Designing a nanobody against a helical surface of a DUF4351 protein

A binder at this site has to cover exposed hydrocarbon while accommodating the charged groups around it. The target, a DUF4351 domain-containing protein from Chroococcales, presents helices on which alanine, valine and leucine lie beside lysine, glutamate and arginine. Burying the nonpolar residues is generally favorable, whereas burying an unpaired charge is costly.

Target sequence: MERGKEIGELRGMERGKEIGVLEKSRDAIKTVLTVRFGEISSEIEEIIGKMTNPTILEELLKLAATANSLAEFRQSLARIQ

Starting nanobody: QVQLVESGGGLVQAGGSLRLSCAASGSISDDAPMGWYRQAPGKQRELVAAIYFGDIIIYADSVKGRFTLSRDNAKNTVYLQMNSLKPEDTAVYYCNVINNGEYWGQGTQVTVSS

The two are predicted to dock like this:
């Protein structure tokens, strides 16, 4: 069925964009933290890597960009979990 | 080294518009994070809008729907279109780039009168 295959391909492309946005958001948070504060712990990387809510990741990116220290970021991250 | 040249600030009446530009010179990657922060007197610097890895754009809640960030990769320049300006948008606006470190512009004053 050509119509069903075309719809399935469009759905797959939309899903791929959603996954790509999540991955880029996680990478952005890690990049900002690393540039501002240096190496980040595997604990922080694991917590960020498990997050699938793009709104939470956006808030974490804002926090990573504005936090005064890695400890401040970690406290905020703990409250979100 | 990265140098940032900001322009477009000024005085505008509430409800008006301004467009800020920030051109990065020097060697930066095409997807280097770039954006705008602002600081009003007596307040902490806050994020306004930034683009990460070429397509992740974030906005402060207070500016969503009024401000639009765009980027011209050929010129390593970001633009901040500021519409429906309010007196509380009054601040010094700073351009920021992350490229093997964090770089800041000198700041451009935006003043919104009622």
């Amino acid at each position: 069925m050509e119509r069903g295959k075309e719809i399935g391909e469009l759905r797959g492309m939309e899903r791929g964009k959603e996954i790509g946005v999540l991955e880029k958001s996680r990478d952005a948070i890690k990049t900002v933290l690393t540039v501002r504060f240096g190496e980040i712990s595997s604990e922080i990387e694991e917590i960020i890597g498990k997050m699938t809510n793009p709104t939470i990741l956006e808030e974490l990116l804002k926090l990573a960009a504005t936090a005064n220290s890695l400890a401040e970021f970690r406290q905020s991250l703990a409250r979100i979990q | 080294q990265v140098q940032l040249v900001e322009s477009g600030g000024g005085l505008v009446q509430a409800g008006g518009s301004l467009r800020l530009s920030c051109a990065a010179s020097g060697s930066i990657s095409d997807d280097a994070p770039m954006g705008w922060y602002r600081q009003a007197p007596g307040k902490q610097r806050e994020l306004v809008a930034a683009i990460y890895f070429g397509d992740i754009i974030i906005y402060a809640d207070s500016v969503k729907g009024r401000f639009t960030l765009s980027r011209d990769n050929a010129k390593n320049t970001v633009y901040l279109q500021m519409n429906s300006l309010k007196p509380e948008d009054t601040a010094v606006y700073y351009c920021n780039v992350i490229n093997n470190g964090e770089y800041w512009g000198q700041g451009t004053q935006v003043t919104v009168s009622s």

None of these binders has been made or assayed, so all structures and outcomes are predictions. Residues are numbered sequentially along each chain, without an antibody numbering scheme. Each candidate is built from, and compared with, the best design so far, called the parent sequence.

We begin with Y52F/I58V in the binder's CDR2 loop. Y52 rests against target A28, V32 and L61, and I58 against target E58, L61 and K62. The candidate ranks better and becomes the parent sequence. F52 now meets target V32, L61 and A65, while V58 keeps E58 and K62. Elsewhere, binder Y37 gains target T66 and binder E102 gains R36, although binder D55 loses its salt bridge to K24. Removing a hydroxyl may suit this nonpolar patch, but the two substitutions cannot be credited separately.

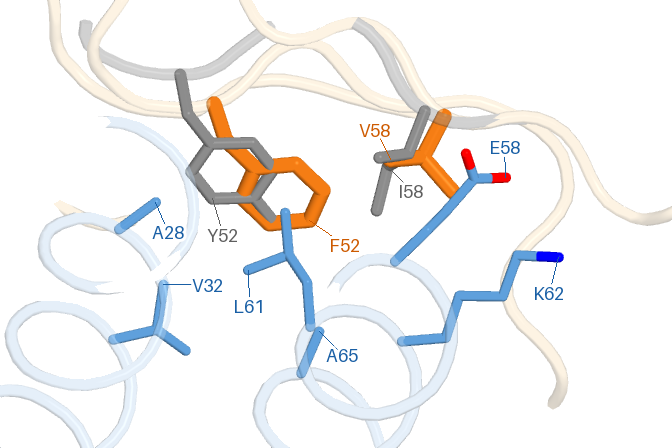
Y52F/I58V beside target A28, V32, E58, L61, K62 and A65, with old side chains gray, new ones orange and target residues blue. Each close-up shows one of several predicted models, with close polar atoms joined by dashes; the text follows the consensus of the predictions, so the two can differ.

I56N/V58R replaces the CDR2 residues that lie against target K24 and S25 (I56) and target E58 and K62 (V58). It ranks far worse, and the model cannot place the binder reliably. Both substitutions put polar groups where hydrocarbon probably covers the stems of long target side chains. Arginine could in principle pair with target E58, but it also brings positive charge toward K62.

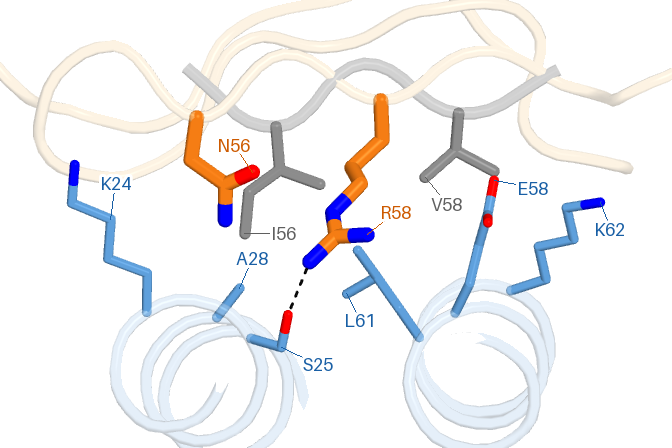
I56N/V58R with target K24, S25, A28, E58, L61 and K62.

In G54K/I98V, the CDR2 glycine only grazes target K24, while I98 in CDR3 sits on target V32 and V35. This pair ranks worse. K54 finds no lasting partner and V98 retains only V35. Other contacts shift too, with binder F52 losing target A65. The shorter valine plausibly leaves V32 less well covered, though the lysine may share the blame.

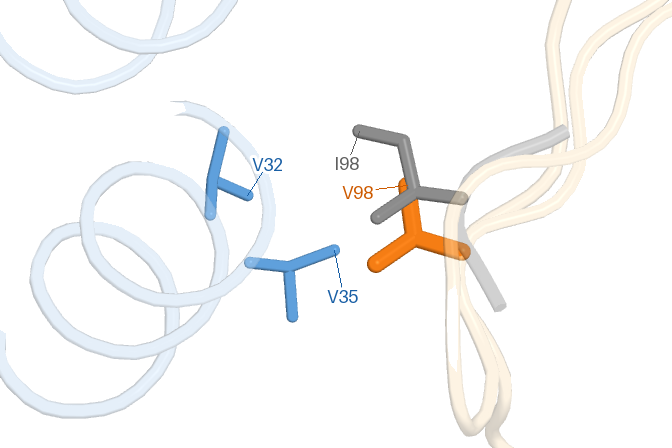
I98V with target V32 and V35.

I56L/G101L alters the isoleucine touching target K24 and S25, along with a CDR3 glycine that skims target V35. The result ranks worse than the parent sequence. L56 holds K24 but releases S25, and L101 reaches target R36. Meanwhile binder I98 loses V35, E102 loses R36 and F52 loses A65. The new leucine contact apparently fails to make up for disturbing established ones.

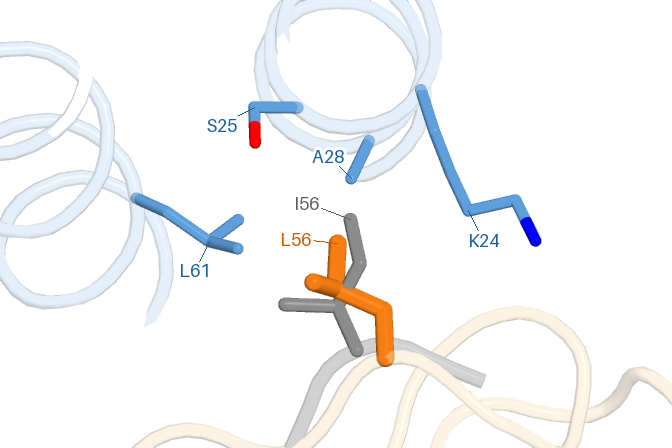
I56L with target K24, S25, A28 and L61.

F52S/F53Y changes neighboring CDR2 rings, F52 on target V32, L61 and A65, and F53 on target A28 and T31. The ranking is far worse, with no dependable binding geometry. Serine is too small and polar to replace a phenyl ring, which seems the likelier cause, although the tyrosine is not tested alone.

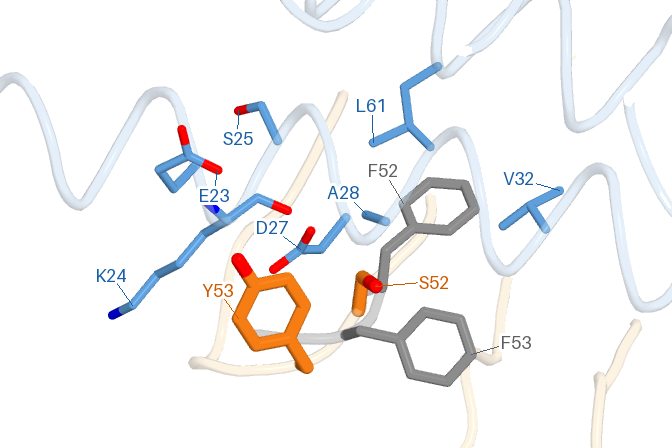
F52S/F53Y laid onto the earlier design's pose, with target E23, K24, S25, D27, A28, V32 and L61.

V58Y changes only the binder valine lying against target E58 and K62. It ranks far worse, and the predicted arrangement of the two chains becomes uncertain. Since valine and isoleucine both fit here, a reasonable inference is that the space between these target side chains is too tight for an aromatic ring.

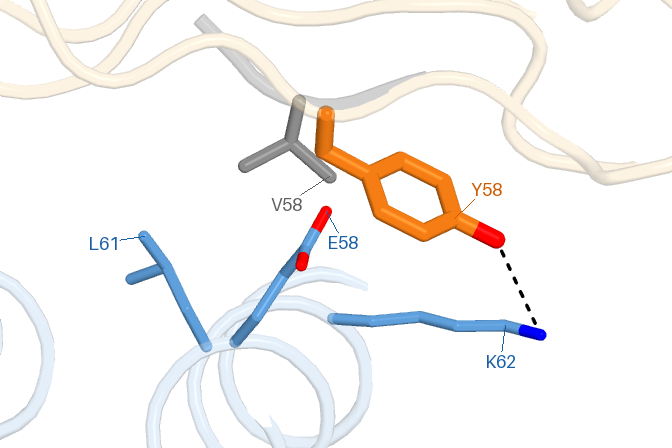
V58Y with target E58, L61 and K62.

F52R/V58L replaces both the ring on target V32, L61 and A65 and the valine on target E58 and K62. This candidate ranks far worse and yields no trustworthy complex. Arginine would put a charge into a nonpolar patch. Leucine, which branches farther from the backbone than valine, may also fit poorly.

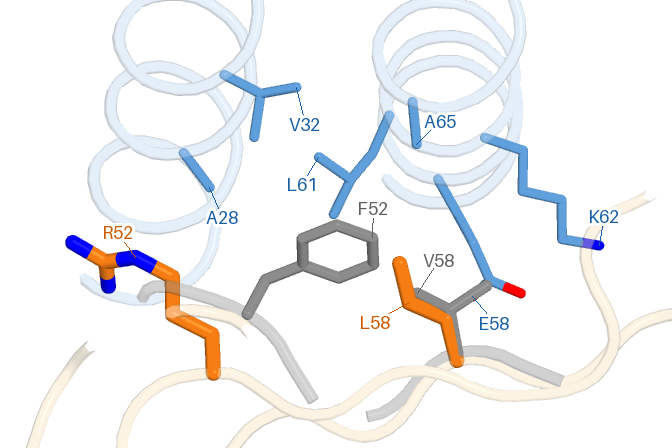
F52R/V58L laid onto the earlier design's pose, with target A28, V32, E58, L61, K62 and A65.

With F52W, the sole substitution is at the binder ring contacting target V32, L61 and A65. The design ranks far worse, and its placement on the target is unresolved. Tryptophan is aromatic and largely nonpolar, so the problem is probably size or shape. The patch accepts the single ring of phenylalanine or tyrosine but apparently not a fused pair.

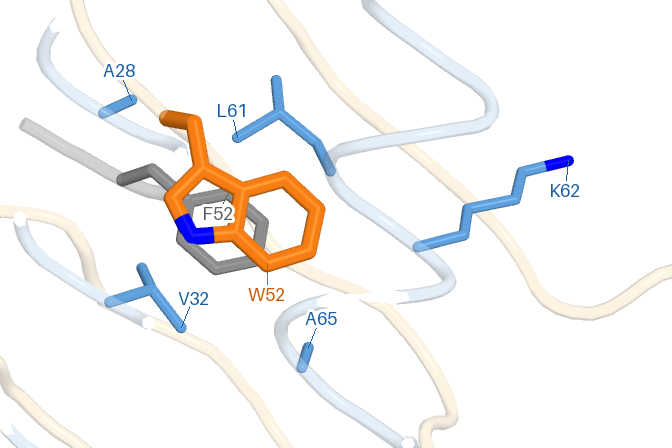
F52W with target A28, V32, L61, K62 and A65.

I98R exchanges the CDR3 isoleucine that covers target V32 and V35. It too ranks far worse, leaving no credible docked structure. The valines offer nothing to compensate a charged group, and nearby target R36 could repel it.

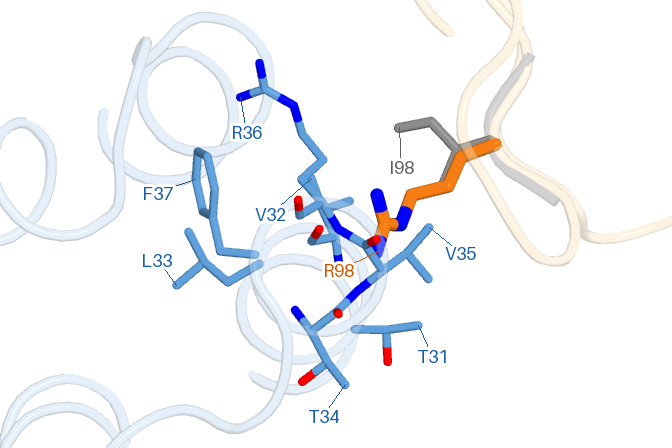
I98R laid onto the earlier design's pose, with target T31, V32, L33, T34, V35, R36 and F37.

F53T replaces the CDR2 ring that leans on target A28 and T31. This candidate ranks better and is carried forward as the parent sequence. T53 only brushes target K24, A28 and T31, so added contact does not explain the gain. Perhaps a small polar residue sits more comfortably at this edge, or lets the neighboring F52 settle.

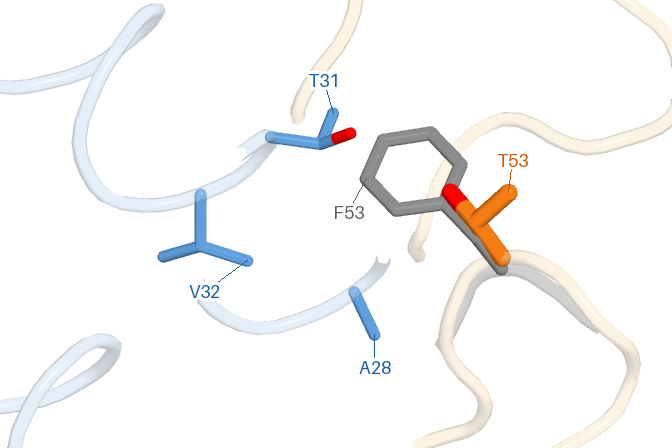
F53T with target A28, T31 and V32.

F52I/N99L changes the ring on target V32, L61 and A65 together with a CDR3 asparagine that scarcely reaches target V35. The pair ranks far worse, and the model settles on no convincing orientation. Isoleucine preserves nonpolar character but lacks the ring's flat face and reach. That fits the other results at binder position 52, though N99L may contribute.

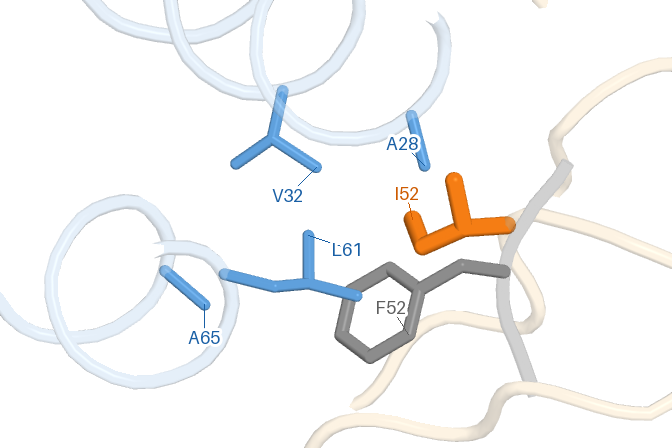
F52I with target A28, V32, L61 and A65.

In V58I/Y59R, both in CDR2, the valine contacts target E58 and K62, and the tyrosine makes a backbone hydrogen bond to K62. The ranking is about the same, so the parent sequence stays. I58 adds target L61, while R59 has no persistent contact. Framework salt bridges from binder D61 to target K62 and from binder K64 to target E58 disappear, as does the unfavorable approach of K64 to K62. Gains and losses may cancel, and isoleucine appears acceptable at position 58.

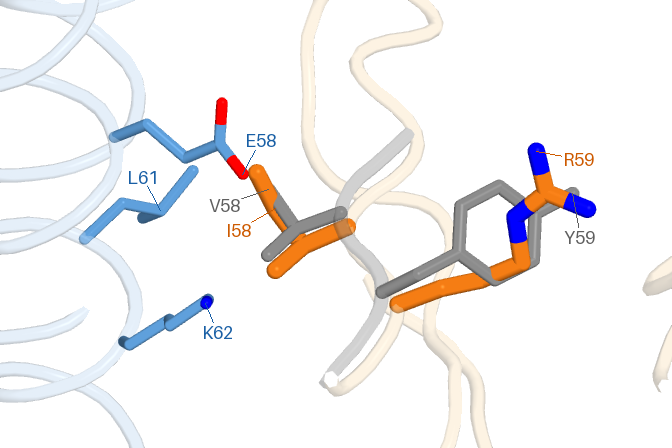
V58I/Y59R with target E58, L61 and K62.

I98M/G101V modifies CDR3, where I98 lies on target V32 and V35 and G101 makes glancing contact with V35. It ranks better and takes over as the parent sequence. M98 keeps both valines and extends to target R36, while V101 remains marginal. Methionine's flexible, uncharged chain plausibly spans the valines and the arginine's hydrocarbon stem, but neither substitution is tested alone.

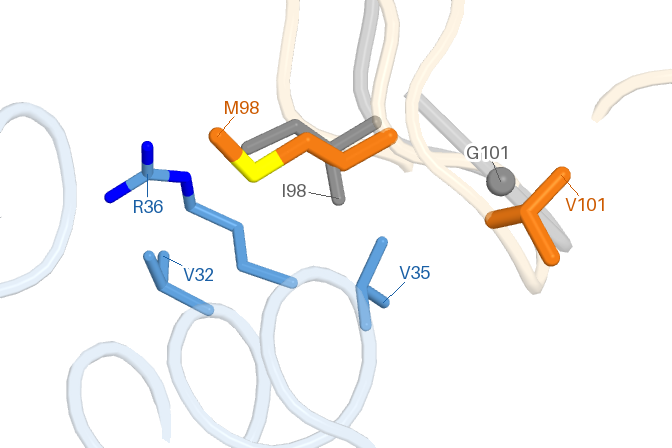
I98M/G101V with target V32, V35 and R36.

I56F/V58E acts on the binder isoleucine next to target K24 and S25 and the valine next to target E58 and K62. The candidate ranks far worse, with no well-defined bound position. Phenylalanine may be too bulky, and the new glutamate, though it could pair with K62, would also face the target's own E58.

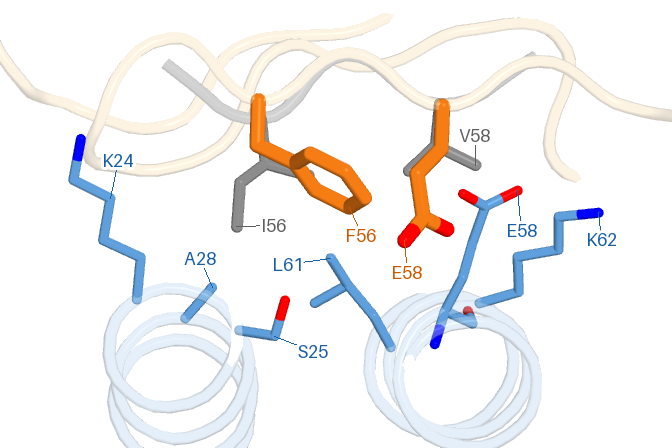
I56F/V58E laid onto the earlier design's pose, with target K24, S25, A28, E58, L61 and K62.

Y59I replaces a CDR2 tyrosine that, in the current parent sequence, only just reaches target K62. The ranking hardly moves, and the substitution is not kept. I59 makes no stable contact, and binder K64 no longer approaches the like-charged K62. The side chain at position 59 seems to matter little.

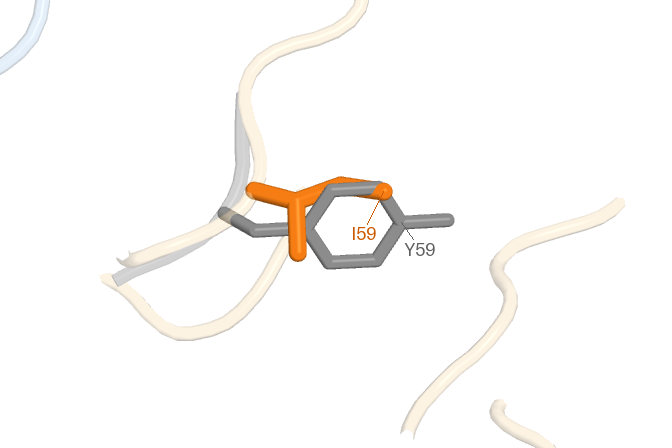
Y59I, with no target residue near enough to be drawn.

D30S/V101K pairs a CDR1 aspartate that has no regular target contact with the CDR3 valine that grazes target V35. The ranking is essentially unchanged, and the parent sequence stands. S30 remains out of contact and K101 touches V35 only lightly. Both probably face mostly solvent, where changes in charge are easily absorbed.

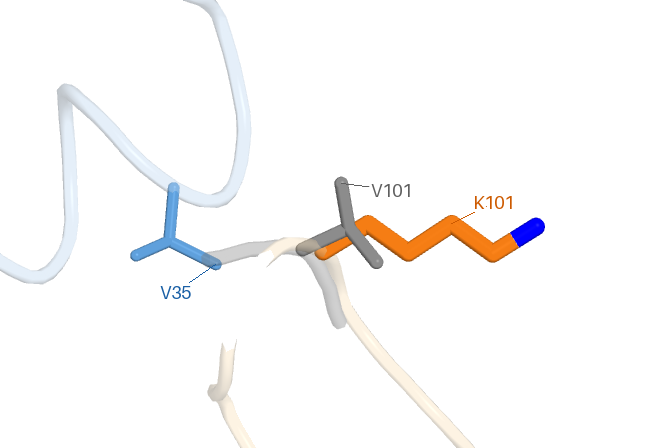
V101K with target V35.

The best design overall carries Y52F/F53T/I58V/I98M/G101V. It ranks far better than the starting nanobody, and its interface is predicted with confidence.

Final sequence: QVQLVESGGGLVQAGGSLRLSCAASGSISDDAPMGWYRQAPGKQRELVAAIFTGDIIVYADSVKGRFTLSRDNAKNTVYLQMNSLKPEDTAVYYCNVMNNVEYWGQGTQVTVSS

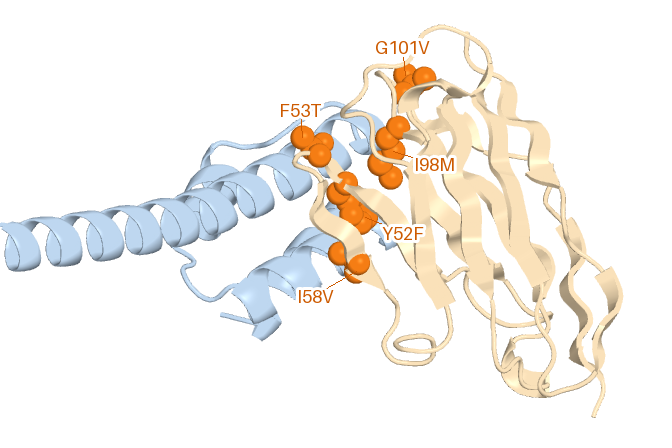
The whole final complex, with the target pale blue, the binder pale orange and side chains that differ from the start as orange spheres.

The predictions favor a closely fitted nonpolar center. Binder position 52 wants a single aromatic ring, with phenylalanine covering target V32, L61 and A65. Position 98 wants an uncharged side chain long enough to cover target V32 and V35, and methionine also reaches R36. Position 58 suits valine or isoleucine against target E58 and K62, and position 56 does best with isoleucine against target K24 and S25, although the alternatives at 56 appear only in paired substitutions.

Around this center, binder Y37 rests on target A65 and T66, while binder D61 and E102 form modelled salt bridges with target K62 and R36. Threonine is favored over phenylalanine at position 53, and positions 30, 59 and 101 look more permissive. The predictions argue against tryptophan at 52, tyrosine at 58 and arginine at 98. Less directly, they also disfavor losing the ring at 52 or placing a charge at 58, even where an oppositely charged target residue lies close by.